The target is the terminase small subunit from an unclassified Caudoviricetes virus.

Target sequence: MKIHSTVENARKRRATYAKRMHDLVAAASSEGVLKTGVRIYEQMAETRWKIDAIDYVLAGFEDGVDAGAFLAVLAGVRRDLIAKGAHPTGGMRAEPDAYWHELGKMERDMQLAEKEAQNTLRKEQVSESLRG

Starting binder: MTDEEIERLILEAFEKPTEEMSTENLEKYLRVFREAYRRAKGPKKIGLKMGIRVYESALRRKR

Here is the predicted structure of the unmutated complex.
């Protein structure tokens, strides 16, 4: 439901990033691989970080789990990454920010999905109570 | 290993999802990025250092 939409939005962004990576590689390969400028390498690395973030989160996703179970997996993934020395915010340098920024997008969307699932459950409990 | 082969392997690496790579392949590409970094001069080192960090992070996630 809402978790499905969140996963589909991440997949759409991944597809956009994959196309961007393909275009960057084609630009670097075209007529002058040895002449590839520093900006193209930086853009490829940034794009790789974004795809990797999406892939890492979606590798932890199991089809058929509810929103609460998925959010527990996401929380575990974040704890595992931090324990392995990844940092949610780097210093003043930008390249780690692309990875954590992408995780932040997925986390915010999943938190909204969890909030809506909890509201739905609360409404169902109230209705059941009233039926007696 | 020639400069042209190093650049080809770097582009090959960027096309592939790191989550689908074996540990052995990640280590291979990391060595390629490190060698490219050692040979590079000036601002090109910045982009190659970013590439090194990509594959170091992927290896940490595998371990």
């Amino acid at each position: 439901m809402k978790i499905h939409s969140t996963v589909e939005n991440a997949r759409k962004r991944r597809a956009t990033y994959a196309k961007r990576m393909h275009d960057l590689v084609a630009a670097a390969s075209s007529e002058g691989v040895l002449k590839t400028g520093v900006r193209i390498y930086e853009q490829m690395a940034e794009t790789r970080w974004k795809i990797d973030a999406i892939d890492y989160v979606l590798a932890g996703f199991e089809d058929g789990v509810d929103a609460g179970a998925f959010l527990a997996v996401l929380a575990g993934v974040r704890r595992d990454l931090i324990a392995k020395g990844a940092h949610p915010t780097g210093g003043m340098r930008a390249e780690p920010d692309a990875y954590w920024h992408e995780l932040g997008k997925m986390e915010r969307d999943m938190q909204l999905a969890e909030k809506e699932a909890q509201n739905t459950l609360r409404k169902e409990q109230v209705s059941e109570s009233l039926r007696g | 290993m020639t400069d042209e082969e190093i650049e080809r392997l770097i582009l090959e690496a960027f096309e592939k999802p790191t989550e689908e790579m074996s540990t052995e392949n990640l280590e291979k590409y990391l060595r390629v990025f490190r060698e490219a970094y050692r040979r590079a001069k000036g601002p090109k080192k910045i982009g190659l250092k970013m590439g090194i960090r990509v594959y170091e992070s992927a290896l940490r996630r595998k371990r």

All structures and binding changes here are computed predictions, not laboratory measurements.

Step 1 makes the binder substitutions E15A/M50L/V54A. E15, on helix 1, hydrogen-bonds to target H22, while on helix 3, M50 lies against target E42 and A45, and V54 against A45, R48 and W49. Computed against the starting sequence, the change is strongly negative for binding. The variant has no reliable pose, perhaps because the alanines give up a hydrogen bond and nonpolar packing.

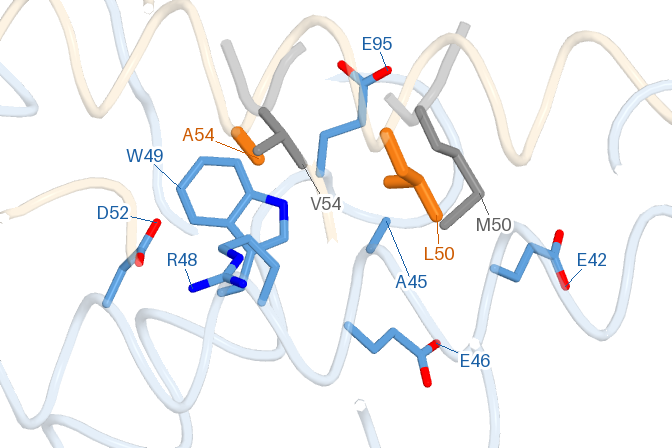
M50L and V54A near target E42, A45, R48 and W49, with old side chains gray, new ones orange and target residues blue. Only one of the repeated predictions is pictured each time, with dashes for its possible hydrogen bonds; the description keeps to bonds found in a majority of the models.

Step 2 is E19S/Y55R/R63K. Loop residue E19 rests on target D55 and Y56, while binder Y55 and R63 graze target R48 and K84, respectively. In predicted binding, the variant underperforms the parent sequence, meaning the best design so far. S19 hydrogen-bonds to target D55, but R55 puts a positive charge beside target R48, and that repulsion may outweigh the new bond.

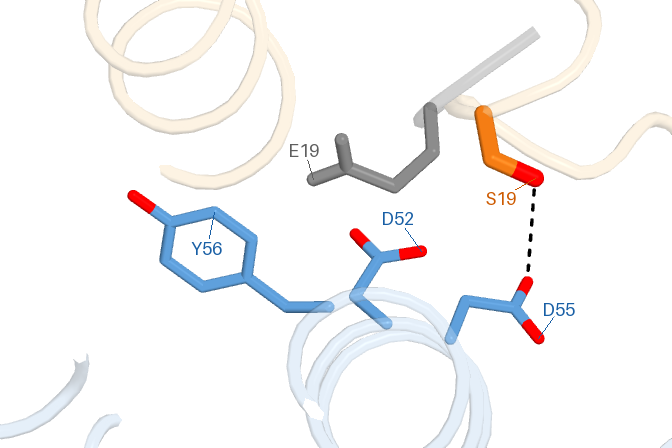
E19S beside target D52, D55 and Y56.

Step 3 is E4W/T18Y/M50K. E4 has no lasting contact, loop residue T18 hydrogen-bonds to target D52, and M50 meets target E42 and A45. The substitutions leave the modelled hold much looser, with no dependable pose. Tyrosine may not fit where threonine bonds, and lysine may be a poor replacement for nonpolar methionine.

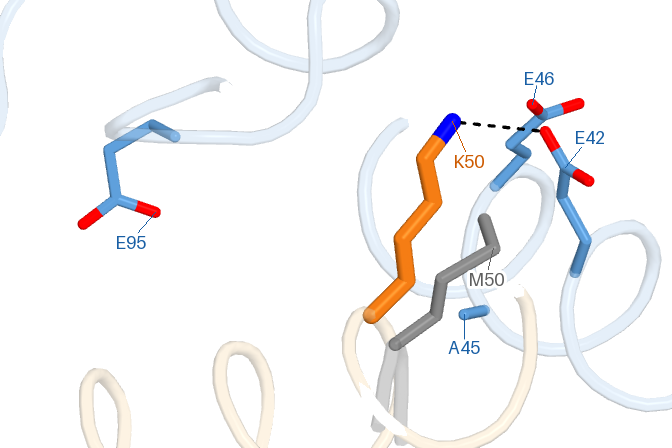
M50K near target E42, A45 and E46.

Step 4 is E7D/E15Q/K45R. E7 touches target V33 and bonds to the L34 backbone, E15 contacts target H22 and V25, and K45 has no regular partner. The computed effect is positive for binding, and this variant becomes the parent sequence. The shorter D7 hydrogen-bonds to target Y41, Q15 keeps only V25, and R45 stays unengaged. The Y41 bond may explain the gain, although binder L11 loses some packing and no substitution is tested alone.

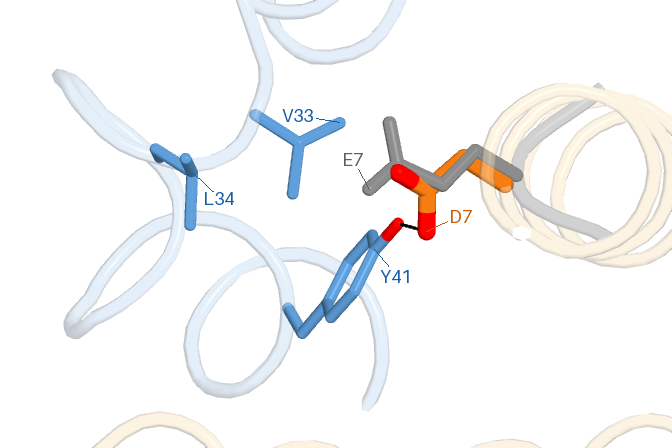
E7D with target V33, L34 and Y41.

Step 5 is I46E/M50D/R60K. I46 and M50 both lean on target E42, while R60 bonds to target K84 and forms a salt bridge with E95. Predicted binding falls far below that of the parent sequence, and no clear pose emerges. Two new carboxylates beside target E42 probably replace packing with repulsion.

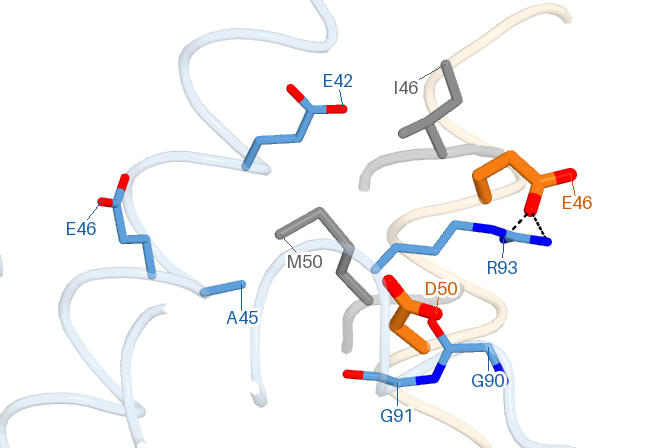
M50D and I46E near target E42, A45 and E46.

Step 6 is K49G/V54Q/S57W. K49 brushes target M92, V54 sits against target A45, R48 and W49, and S57 also meets W49. The expected hold becomes much looser. Q54 bonds to the target A45 backbone and W57 reaches target D80 and L81, but binder D7 loses its bond to target Y41. That loss, the burial of a polar amide, or a helix-weakening glycine could outweigh the added contacts.

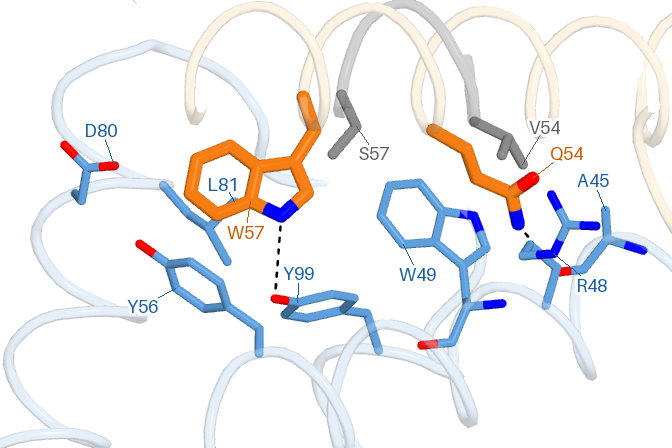
V54Q and S57W among target A45, R48, W49, D80 and L81.

Step 7 is T18L/G47H/R63K. T18 bonds to target D52, G47 lies just within reach of target Y41 and E42, and the R63 backbone bonds to target K84. The computed result is strongly negative for binding, with no trustworthy placement. Leucine lacks threonine's hydroxyl, and histidine may crowd a space that glycine leaves open.

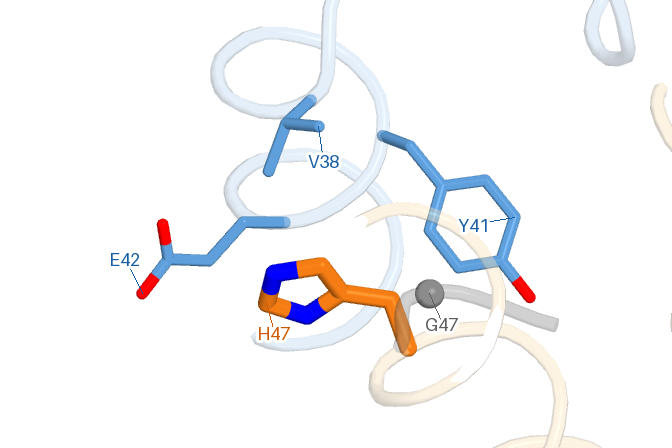
G47H facing target V38, Y41 and E42.

Step 8 is I46N/R53K/R61Q. I46 contacts target E42, R53 contacts target M92, and R61 forms a salt bridge with target D52 while lying on Y56 and L81. The variant greatly underperforms the parent sequence in predicted binding. Its pose is uncertain, but neutral glutamine cannot keep the salt bridge, which is one plausible cost.

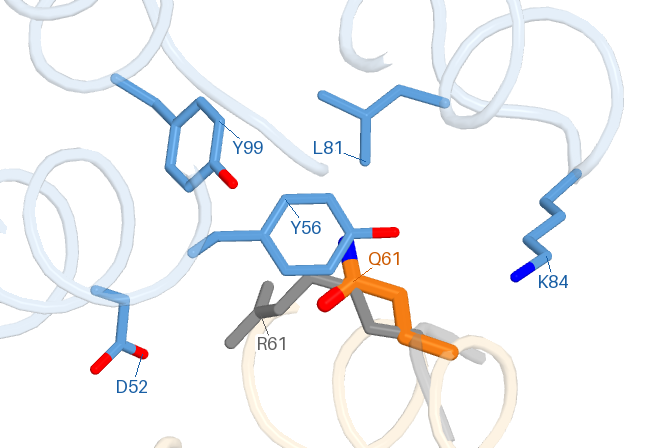
R61Q, overlaid on the earlier design's pose, near target D52, Y56 and L81.

Step 9 is P17G/K44N/G51T. All three touch the target only lightly: P17 at R14, R48 and D55, K44 at V33 and Y41, and G51 at A45. The modelled hold tightens, and all three substitutions join the parent sequence. N44 now hydrogen-bonds to the target L34 backbone, while T51 bonds to target Y41 and rests against W49. The pose shifts, bringing binder I10 onto target V33 and L34, and binder D7 gives up Y41. Short polar side chains seem to suit these close approaches, though the more flexible loop at G17 may also contribute.

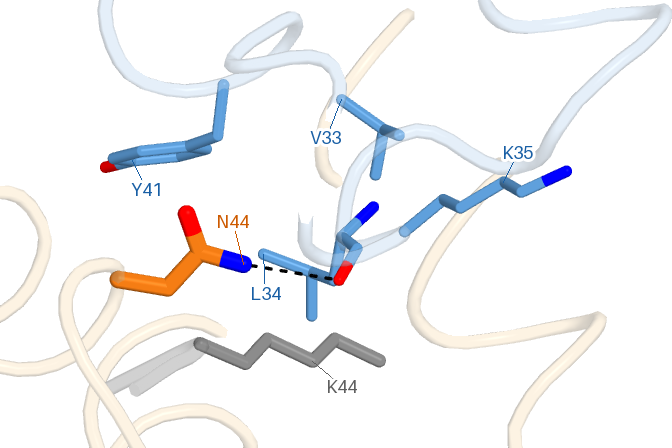
K44N beside target V33, L34 and Y41.

Step 10 is D7N/K16G/M50L. In the shifted pose, D7 touches target V33, K16 skims target R48, and M50 lies on target P96. Computed against the new parent sequence, the change is strongly negative for binding. N7 and G16 gain hydrogen bonds, but L50 hardly reaches P96, and binder I10, F14 and F33 lose contact with target L34, W49 and Y41, respectively. The lost packing probably matters more than the new bonds.

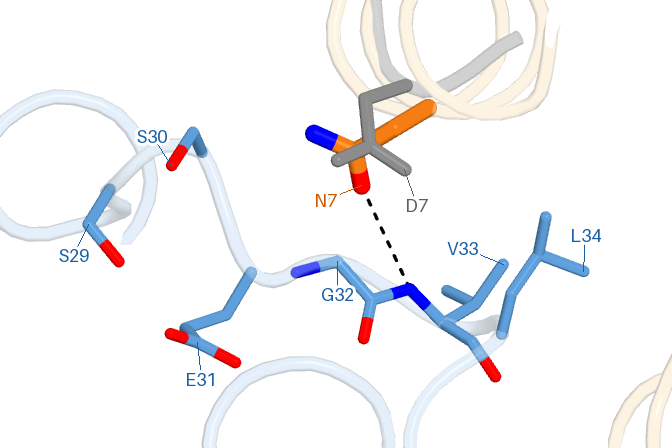
D7N near target G32, V33 and L34.

Step 11 is D7T/K16L/F33W. D7 and K16 sit by target V33 and R48, and F33, on helix 2, meets target Y41. Predicted binding trails the parent sequence by a wide margin, and the pose is unresolved. Tryptophan may be too bulky beside Y41, though the other substitutions could equally be responsible.

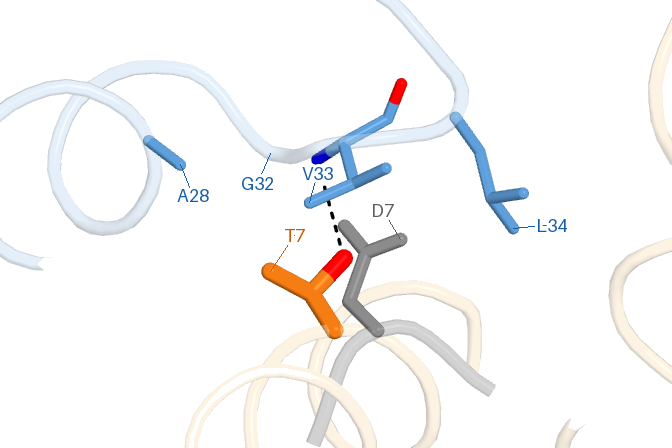
D7T with target A28, G32, V33 and L34.

Step 12 is D7Y/T51W/R61Y. D7 contacts target V33, T51 engages target Y41 and W49, and R61 now lies by the like-charged target K84. The expected hold is much looser, without a credible pose. Any relief of repulsion is probably outweighed by large rings crowding the interface and by the loss of the T51 hydroxyl.

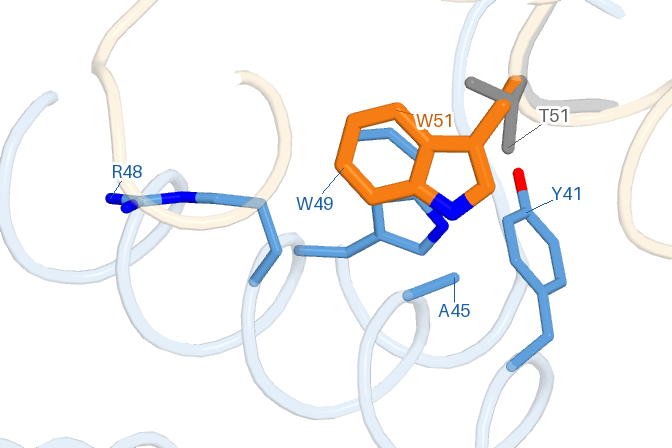
T51W, overlaid on the earlier design's pose, among target Y41, A45, R48 and W49.

Step 13 is F14Y/K16W/R61N. F14 nestles among target Y41, M44, A45, R48 and W49, with K16 at the edge of target R48 and R61 against target K84. The computed effect is strongly negative for binding, and the binder cannot be placed reliably. The pocket around F14 may have no room for an added hydroxyl, although that substitution is not isolated.

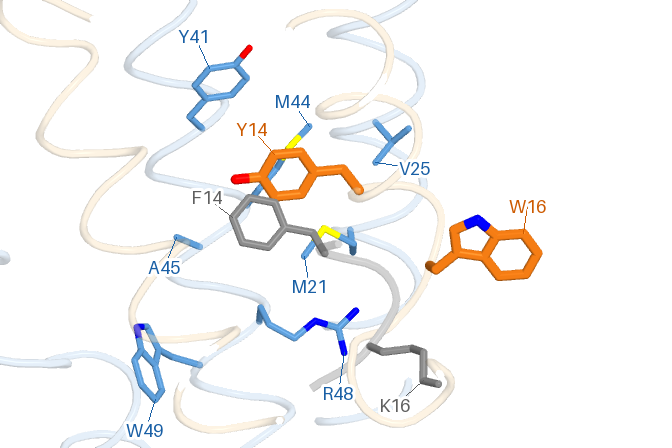
F14Y and K16W near target Y41, M44, R48 and W49.

Step 14 is D7P/G17D/N44K. D7 meets target V33, G17 grazes target R48 and D52, and N44 bonds to the target L34 backbone. The variant's predicted binding falls well short of the parent sequence's, with no settled pose. Proline probably disturbs helix 1, aspartate may repel target D52, and restoring lysine likely forfeits the L34 bond.

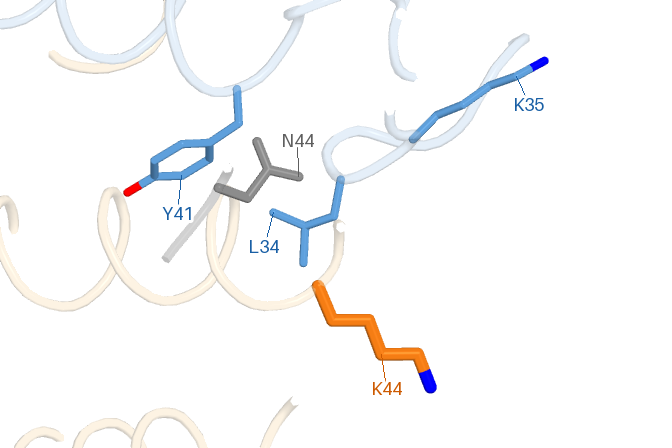
N44K, overlaid on the earlier design's pose, beside target L34, K35 and Y41.

Step 15 is L11V/P43S/S57A. L11 lies against target A28, V33 and M44, P43 has no persistent contact, and S57 brushes target A94. The modelled hold is tighter, and the variant becomes the parent sequence. V11 sits against target V25 and M44, and binder D7 gains a bond to the target V33 backbone, while S43 and A57 add no contacts. The smaller valine may let helix 1 seat better, though the other two could help through the binder's own fold.

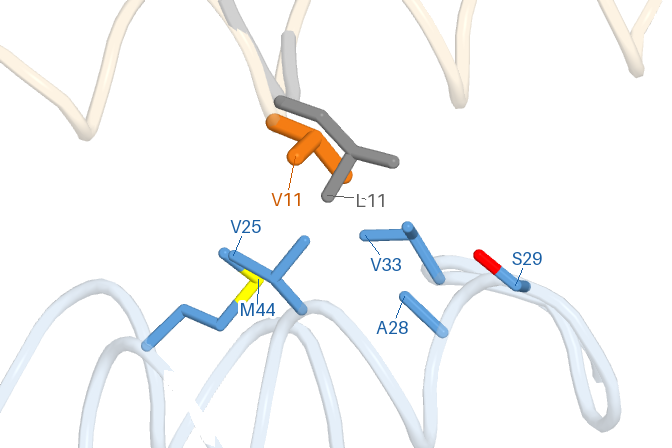
L11V among target V25, A28, V33 and M44.

Step 16 is Q15A/N44D/T51I. The Q15 backbone bonds to target R48, N44 to target L34, and T51 to target Y41. The computed outcome is strongly negative for binding, and no convincing pose is found. Aspartate lacks asparagine's amide donor and isoleucine lacks threonine's hydroxyl, so both side-chain bonds may be lost.

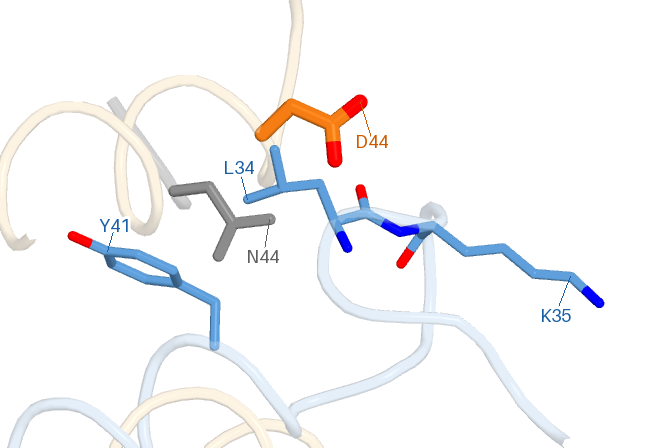
N44D, overlaid on the earlier design's pose, near target L34, K35 and Y41.

The best design carries E7D/L11V/E15Q/P17G/P43S/K44N/K45R/G51T/S57A, from steps 4, 9 and 15. It is predicted to bind far better than the starting sequence, and its interface is modelled with confidence.

Its sequence: MTDEEIDRLIVEAFQKGTEEMSTENLEKYLRVFREAYRRAKGSNRIGLKMTIRVYEAALRRKR

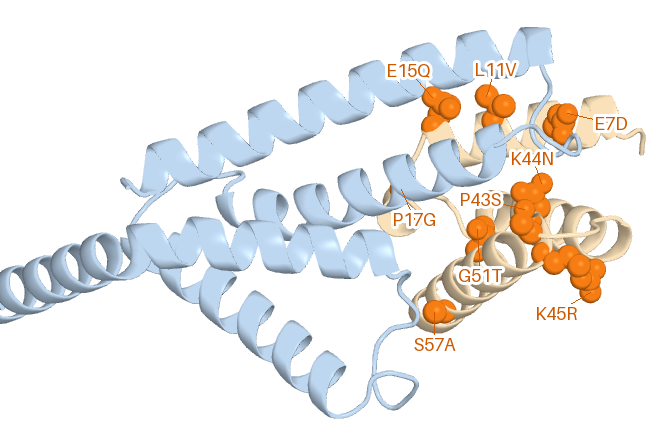
The whole final complex, with the target pale blue, the binder pale orange and side chains that differ from the start as orange spheres.

The predictions favor an interface carried by binder helices 1 and 3, though every step changes several residues, so individual preferences remain inferences. On helix 1, they favor phenylalanine at 14 in the pocket of target Y41, M44, A45, R48 and W49. Aliphatic side chains support it, with I10 on target L34 and Y41 and a compact V11 on target V25 and M44. On helix 3, nonpolar M50 and V54 together cover target P96 and W49. Around this packing, short polar residues make hydrogen bonds: D7 and N44 to the target backbone at V33 and L34, and T51 to target Y41. The binder backbone at 14 and 15 holds target R48.

The predictions disfavor variants with bulky rings at binder positions 7, 47 or 51, charged or polar replacements at 46, 50 or 54, or added positive charge beside target R48. They also give little reward for extra hydrogen bonds that come at the expense of nonpolar packing.